# Side-chain changes in a minibinder against the toxin CcdB

The target was CcdB from Pantoea, a toxin of the family that poisons DNA gyrase, and the binder was a 72-residue helical miniprotein. All structures and binding outcomes here were computed, and none was measured at the bench.

Target sequence: MQFDVFSHKNSNPYPLLIEVQSDIIDLPGRRVMVPLVHHESFSEKVSNDLCPEIRINNETYRAVIYAIGTVPERFLTEVVGDVSHHGNEIKDALYRMIWGF

Starting design: MKRFKGMSKLMKNRIEKDNAPEKILDEFEKVFQKARKGKATLEELKKMFKKVQQYEALLITMSILIDRKESQ

Folding the sequences together gives this model.
């Protein structure tokens, strides 16, 4: 479901992924995902507006909106969280990425 | 400017890397500009979404536009 957090065992820099596609979209075999990196490991100098802070179980992550991509469904193992309470922040960053606001 | 007025440089660069055919880029441009003006229907967005399945940046863009339209 939208804003579920998945584990991704085959990707070393992106162990966790947020599903950002709408629940109404049926995309066979792939999902549109935004990667999470641990806050302390985040060293990018890109605008913070494209990397909102996401809290999961007392840990702080950065949602790397500009690294959005499609991920083959077979690489998604289990749902480990839900970040729908960050939904507006994520949607604002996605709009900014597309529209440049 | 050529295509995708109003789109960020980040997404323009990602679309360039898709290497989509010119015909697909022209069709996508028309739908994108219509959506930008609030005039694209959900049906038009979904139709374009189906055409761009193998072009990652175009697909991501259509997914975001469909989500926006459905949230109205």
């Amino acid at each position: 479901m939208q804003f579920d957090v998945f584990s991704h065992k085959n990707s070393n820099p992106y162990p966790l992924l947020i599903e950002v596609q709408s629940d109404i979209i049926d995309l066979p075999g792939r999902r549109v995902m935004v990667p999470l990196v641990h806050h302390e490991s985040f060293s990018e100098k890109v605008s913070n507006d494209l990397c909102p802070e996401i809290r999961i179980n007392n840990e702080t992550y950065r949602a790397v909106i500009y690294a959005i991509g499609t991920v083959p469904e077979r690489f998604l193992t289990e749902v480990v969280g839900d970040v729908s309470h960050h939904g507006n922040e994520i949607k604002d960053a996605l709009y900014r990425m597309i529209w440049g606001f | 400017m050529k295509r995708f007025k109003g789109m960020s440089k980040l997404m323009k660069n990602r679309i360039e890397k898709d290497n989509a055919p010119e015909k697909i880029l022209d069709e996508f441009e028309k739908v994108f500009q219509k959506a930008r003006k609030g005039k694209a229907t959900l049906e038009e967005l979904k139709k374009m979404f189906k055409k761009v399945q193998q072009y990652e940046a175009l697909l991501i863009t259509m997914s975001i536009l469909i989500d926006r339209k459905e949230s109205q």

In the starting model, the binder's fourth helix ran across the site. Its Glu56 hydrogen-bonded to the backbone of target Thr70, its Ile60, Thr61 and Ile64 covered a greasy patch including target Ile68, Leu94 and Ile98, and its Asp67 and Glu70 hydrogen-bonded to target Gln2 and Ser22.

On one flank, binder Ser8, Leu10 and Met11 gathered around target Met97 and Ile98. On the other, binder Phe49, Leu59 and Ile66 met the target loop carrying Ile25 and Leu27. This design was the first lead, and each candidate was built from and compared with the current lead.

## Candidate 1: R36Q, K46E, I66H, R68L

With R36Q, K46E, I66H and R68L, predicted affinity fell sharply, and the binder could not be placed reliably. Binder Arg36 and Arg68 had rested against target Trp99, Arg68 also against Tyr95, while binder Ile66 had met target Ile25 and Lys46 had grazed target Ile24. Losing the long arginines beside aromatic rings may have hurt, but no change could be singled out.

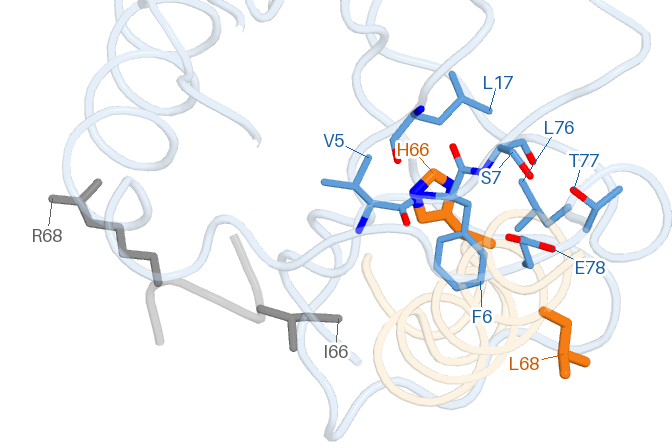
I66H and R68L overlaid on the lead's pose near target Phe6, Leu17 and Leu76, with old side chains gray, new ones orange and target residues blue. Throughout, dashed lines are the polar contacts of just the one model drawn; only those that persist from model to model count as bonds in the text.

## Candidate 2: E56Q

E56Q was strongly disfavored by the calculation, which found no dependable pose. Binder Glu56 had lain against target Gly69 and hydrogen-bonded to the backbone of Thr70. Glutamine has nearly the same shape but no charge, suggesting that this site needed the stronger hydrogen-bond acceptor a carboxylate provides.

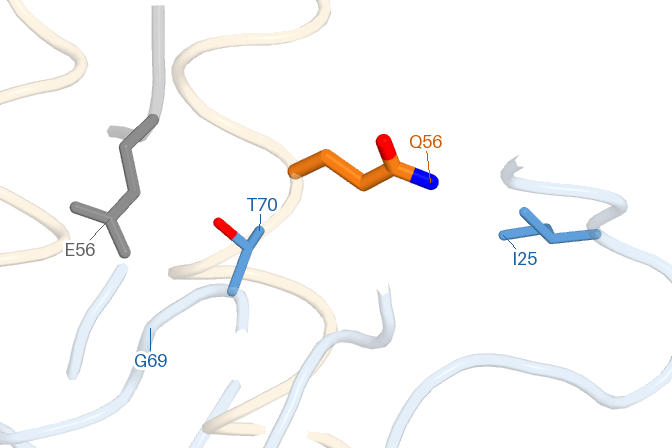
E56Q overlaid on the lead's pose, with target Ile25, Gly69 and Thr70.

## Candidate 3: L59V

Predicted affinity decreased with L59V, and the pose became uncertain. Binder Leu59 had touched target Leu27. The shorter valine may have weakened a hydrophobic contact that mattered in this particular lead.

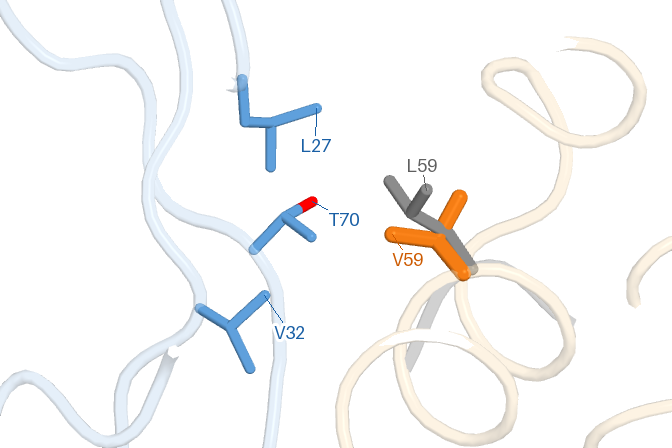
L59V overlaid on the lead's pose, with target Leu27, Val32 and Thr70.

## Candidate 4: M7L

M7L raised predicted affinity greatly and became the current lead. In the binder's opening loop, Met7 had only brushed target Ile98, whereas the branched leucine settled against it.

Elsewhere, binder Ser8 gained contact with target Trp99, and binder Gln53 reached target Leu27 and hydrogen-bonded to the Asp26 backbone. Binder Arg14 lost its bond to the target Tyr66 backbone, and binder Arg68 left target Trp99. The benefit may therefore have come from a reseating of the whole interface.

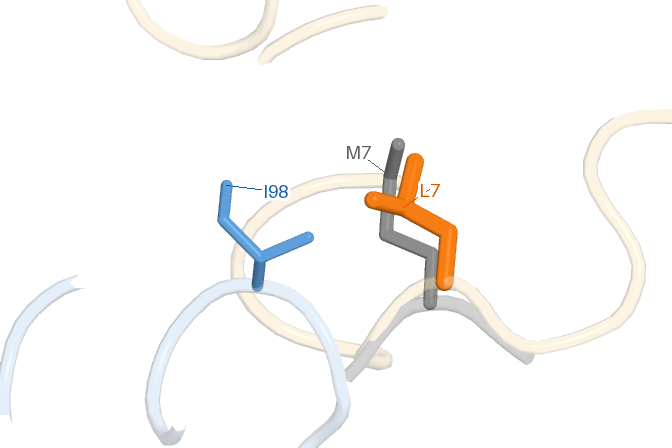
M7L beside target Ile98.

## Candidate 5: F32Y, E56Y, L59E, I64V

The combination of F32Y, E56Y, L59E and I64V was predicted to impair binding severely, leaving no trustworthy pose. In the lead, binder Phe32 had touched target Trp99, Leu59 had met target Leu27 and Thr70, and Ile64 had sat among target Leu94, Tyr95 and Ile98. Removing the Glu56 carboxylate and putting a charge beside target Leu27 were both plausible causes.

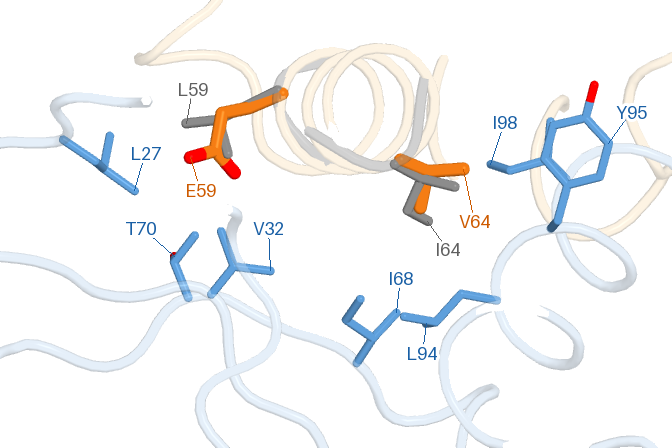
I64V and L59E overlaid on the lead's pose, with target Leu27, Thr70, Leu94 and Ile98.

## Candidate 6: S8I, F32Y, I60G, D67H

By the model, S8I, F32Y, I60G and D67H made binding far less likely. No clear pose emerged. Isoleucine lacks the hydroxyl with which binder Ser8 had bonded to the target Met97 backbone, and glycine offers no side chain to cover target Ile68 and Gly69. Histidine could not reproduce the salt bridge from binder Asp67 to target Lys91. Any of these, or the added hydroxyl near target Trp99, could have contributed.

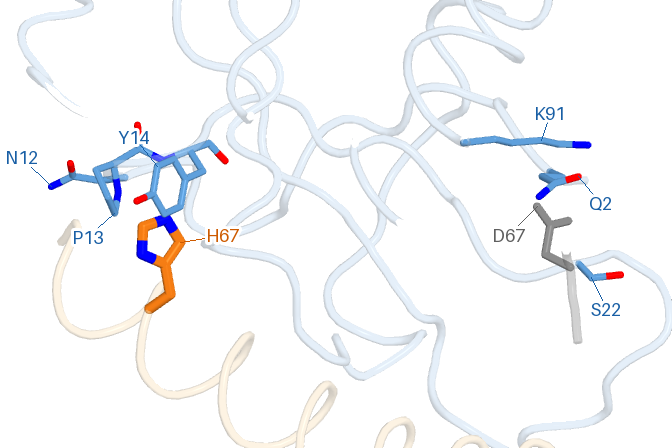
D67H overlaid on the lead's pose, with target Gln2, Ser22 and Lys91.

## Candidate 7: S8R, F32A, I64V, I66T

Predicted affinity dropped steeply with S8R, F32A, I64V and I66T, and the binder's position was unresolved. Arginine replaced a small serine held close to the target backbone. The other changes trimmed hydrophobic side chains facing target Trp99, Ile98 and the Ile24–Ile25 pair, respectively. Crowding and lost burial may both have played a part.

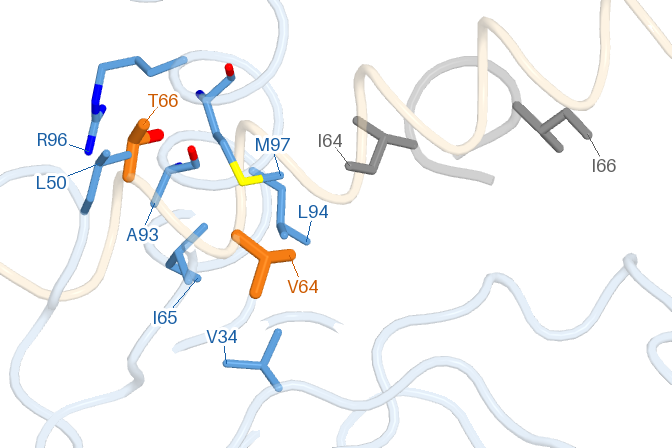
I64V and I66T overlaid on the lead's pose, with target Val34, Leu94 and Met97.

## Candidate 8: S71D

S71D left predicted affinity about the same and was not kept. Binder Ser71 had hydrogen-bonded to target Lys91, and the aspartate formed a salt bridge there instead. Binder Asp67 lost its own bridge to that lysine, so the change apparently just traded one partner for another.

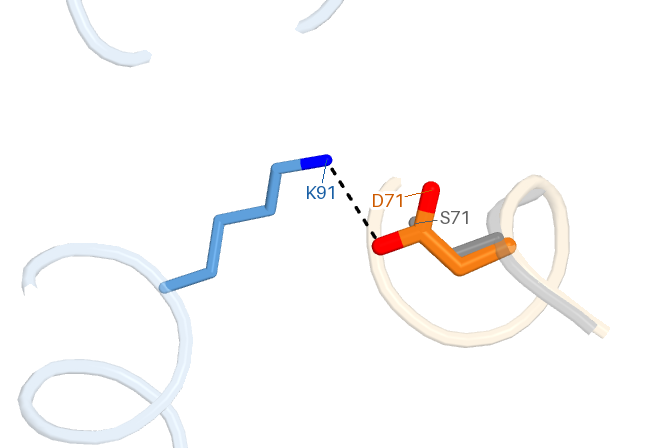
S71D beside target Lys91.

## Candidate 9: E70D

The calculation was indifferent to E70D, and the lead stood. The shorter acid kept binder Glu70's contact with target Ile24 but lost its hydrogen bond to target Ser22. Near the helix end, where water can probably substitute, that bond seemed to be worth little.

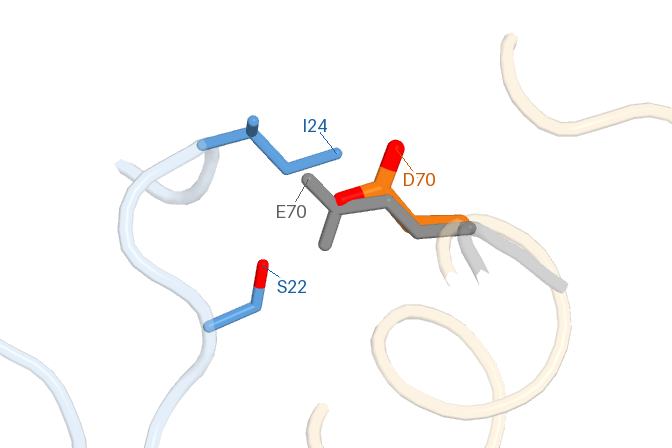
E70D with target Ser22 and Ile24.

## Candidate 10: L10F

L10F produced a large decrease in predicted affinity. In the binder's first helix, Leu10 had touched target Met97; phenylalanine added target Tyr66, and binder Leu65 gained target Trp99. However, binder Ser8 left target Trp99, and binder Gln53 lost target Asp26 and Leu27. These contacts had arrived with M7L, so the bulky ring may have shifted the binder out of its better seating.

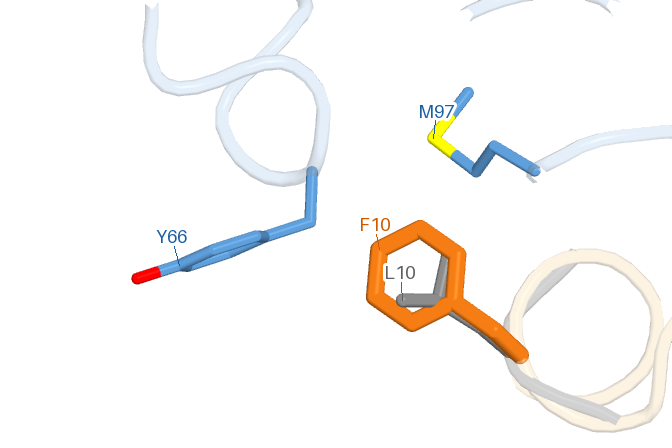
L10F with target Tyr66 and Met97.

## Candidate 11: S71N

Predicted affinity hardly moved with S71N, which was set aside. Asparagine only skimmed target Lys91, where serine had made a hydrogen bond, and binder Ser8 lost contact with target Trp99. Neither interaction appeared essential on its own.

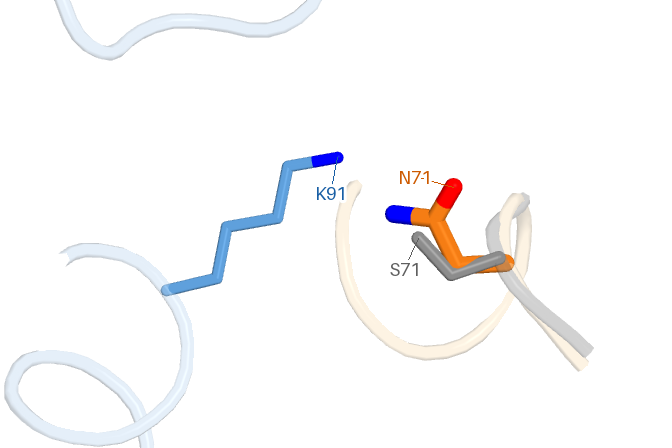
S71N beside target Lys91.

## Candidate 12: R36H, Q53L, E56A, E70P

R36H, Q53L, E56A and E70P together were heavily disfavored by the calculation, with no settled pose. Leucine and alanine lack the polar groups that had linked binder Gln53 to the target Asp26 backbone and binder Glu56 to target Thr70. Histidine shortened the side chain facing target Trp99, and proline may have distorted the fourth helix. Their separate effects were unknown.

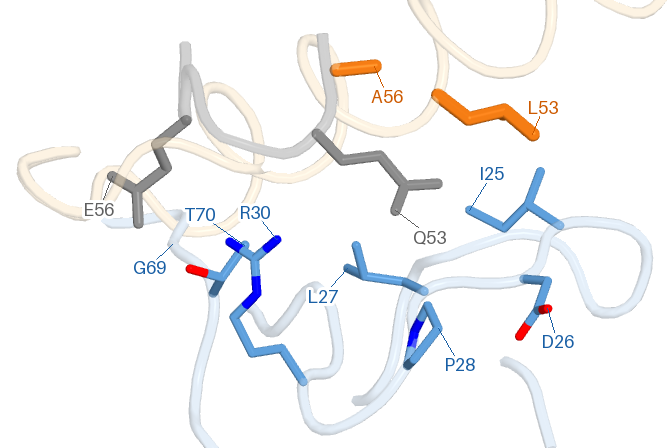
Q53L and E56A overlaid on the lead's pose, with target Asp26, Leu27, Arg30 and Thr70.

## Candidate 13: S63T

S63T had no clear effect on predicted affinity and was not adopted. Threonine's extra methyl turned binder Ser63's faint contacts with target Gln21, Ile25 and Val32 into firmer ones. Meanwhile, binder Ile60 left target Gly69 and binder Ser71 lost its bond to target Lys91, perhaps cancelling the gain.

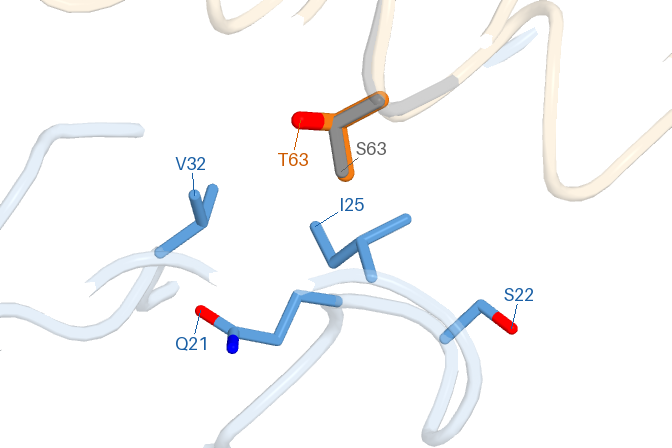
S63T with target Gln21, Ser22, Ile25 and Val32.

## Candidate 14: R36A, F49H, I64Y, D67P

With R36A, F49H, I64Y and D67P, the model made binding much less likely and offered no reliable pose. Alanine removed the side chain beside target Trp99, and histidine brought polarity to target Ile25 and Leu27. Tyrosine may have crowded target Leu94 and Ile98, while proline removed the acid that had engaged target Gln2 and Lys91 and probably strained the helix. The blame could not be divided.

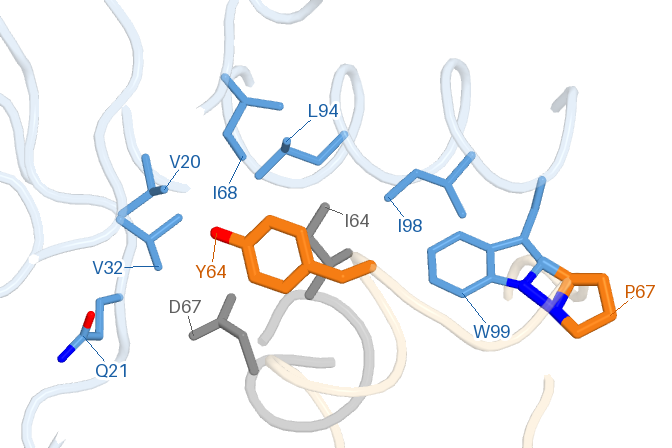
I64Y and D67P with target Val32, Leu94, Ile98 and Trp99.

## Candidate 15: E56M

Predicted affinity fell a long way with E56M, and the pose was lost. Binder Glu56 had hydrogen-bonded to both the backbone and side chain of target Thr70, which methionine is poorly suited to do. Together with E56Q, this pointed to the carboxylate as the feature that mattered.

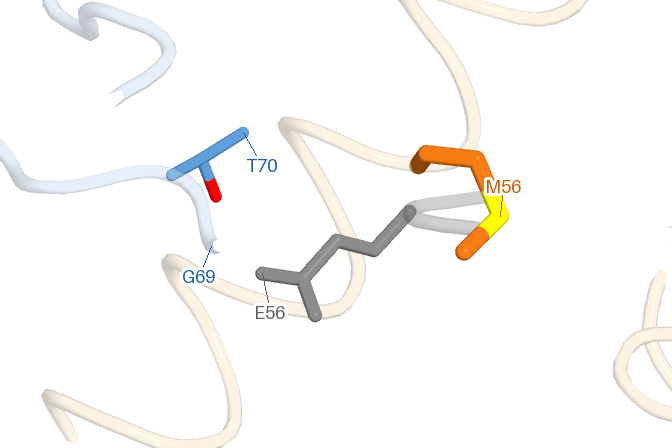
E56M overlaid on the lead's pose, with target Gly69 and Thr70.

## Candidate 16: L59V

On the lead carrying M7L, L59V left predicted affinity essentially unchanged and was not retained. Valine made only marginal contact with target Leu27 and Thr70. Binder Phe49 gained target Asp26, and binder Ile64 lost target Tyr95. The same change had been disfavored in the starting design; possibly binder Gln53, now also touching target Leu27, made the leucine less necessary.

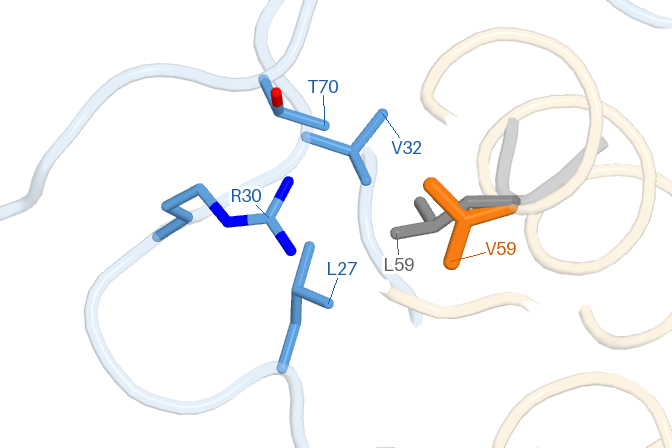
L59V with target Leu27, Arg30, Val32 and Thr70.

## Candidate 17: L7M, E22D, S63A, R68H

Predicted affinity increased with L7M, E22D, S63A and R68H, and this candidate became the current lead. The restored binder Met7 only brushed target Ile98 and Trp99, while binder Phe32 gained target Ile98. Binder Ala63 lightly touched target Ile25, and binder position 22 had no steady contact before or after. Binder His68 kept the contact with target Tyr95 but gave up arginine's salt bridge to target Asp92.

Alanine's preference for helices may have helped, but the contacts did not explain the gain and no change was isolated. Leu7 was evidently dispensable in this setting.

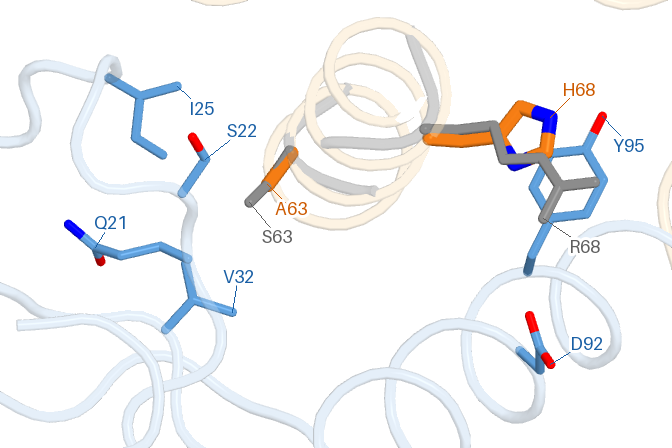
R68H and S63A with target Ile25, Val32, Asp92 and Tyr95.

## Candidate 18: F32I, Q53D, E56M, L65M

F32I, Q53D, E56M and L65M were predicted to impair binding greatly, and no credible pose remained. E56M had been enough to do this alone in the previous lead. In addition, binder Phe32's ring was removed from target Ile98 and Trp99, and an acid replaced binder Gln53 beside target Asp26, where it might be repelled. Binder Leu65 had only grazed target Tyr95 and Trp99.

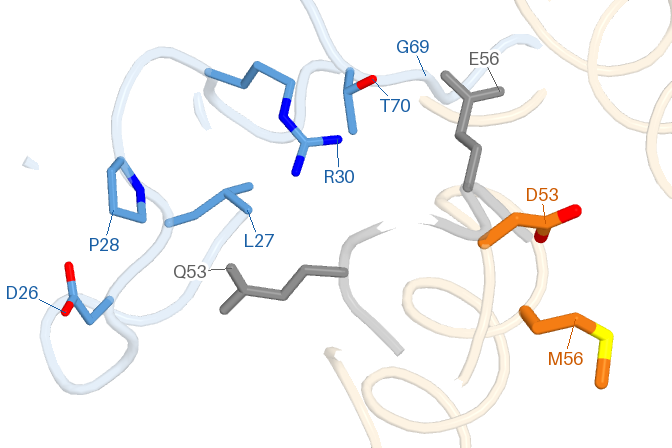
Q53D and E56M overlaid on the lead's pose, with target Asp26, Arg30 and Thr70.

## Candidate 19: E70A

E70A made no appreciable difference to predicted affinity, so the lead was unchanged. Alanine lost the hydrogen bond to target Ser22 and most of the contact with target Ile24. As with E70D, binder Glu70's side chain appeared to contribute little.

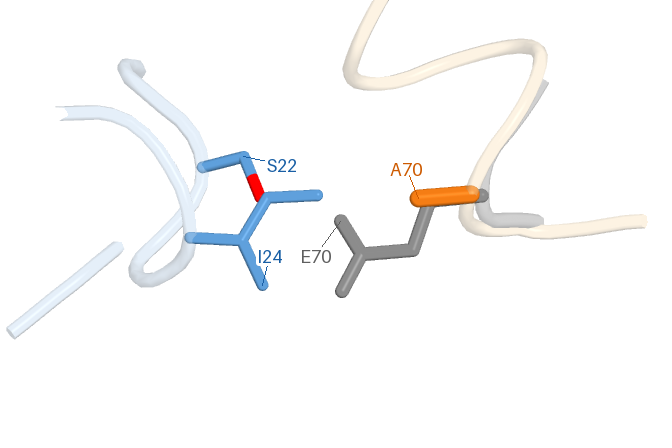
E70A with target Ser22 and Ile24.

## The final design

Candidate 17 was the best overall, with a confidently modelled interface and predicted affinity far above the start. Because position 7 had returned to methionine, it differed from the starting design only by E22D, S63A and R68H.

Final design: MKRFKGMSKLMKNRIEKDNAPDKILDEFEKVFQKARKGKATLEELKKMFKKVQQYEALLITMAILIDHKESQ

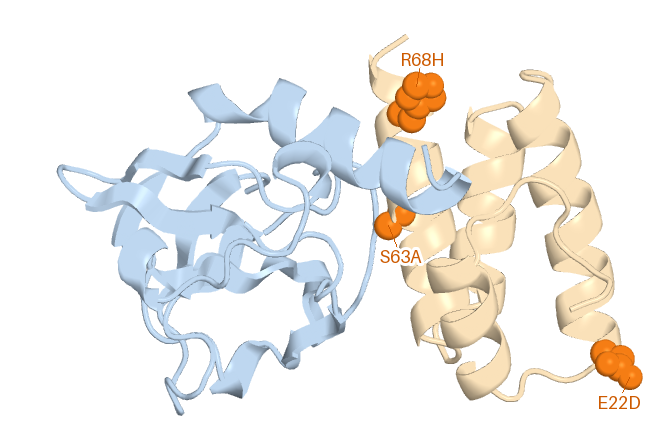
The final complex, with the target pale blue, the binder pale orange and side chains that differ from the start as orange spheres.

## What this target wants from a binder

The predictions most clearly favored glutamate at binder position 56, hydrogen-bonded to target Thr70; neither glutamine nor methionine could replace it. They also favored leucine over phenylalanine at binder position 10, beside target Met97.

The favored designs covered two hydrophobic areas. Binder Met11, Phe32, Thr61 and Ile64 met the target helix around Ile98, with binder Arg36 against target Trp99, while binder Phe49, Leu59 and Ile66 met target Ile24, Ile25 and Leu27. Binder Ser8 and Gln53 bonded to the target backbone, and binder Asp67 paired with target Lys91. Most of these were changed only in groups or not at all, so their individual importance remained an inference.

The predictions allowed more freedom at binder positions 70 and 71, and accepted small side chains at 63, histidine at 68 and, depending on the background, valine at 59 and either leucine or methionine at 7. They argued against losing the Glu56 carboxylate, putting a bulky ring at 10 and, less certainly, stripping several hydrophobic contacts or placing proline in the fourth helix. Extra contacts were not reliably favored when they displaced existing ones.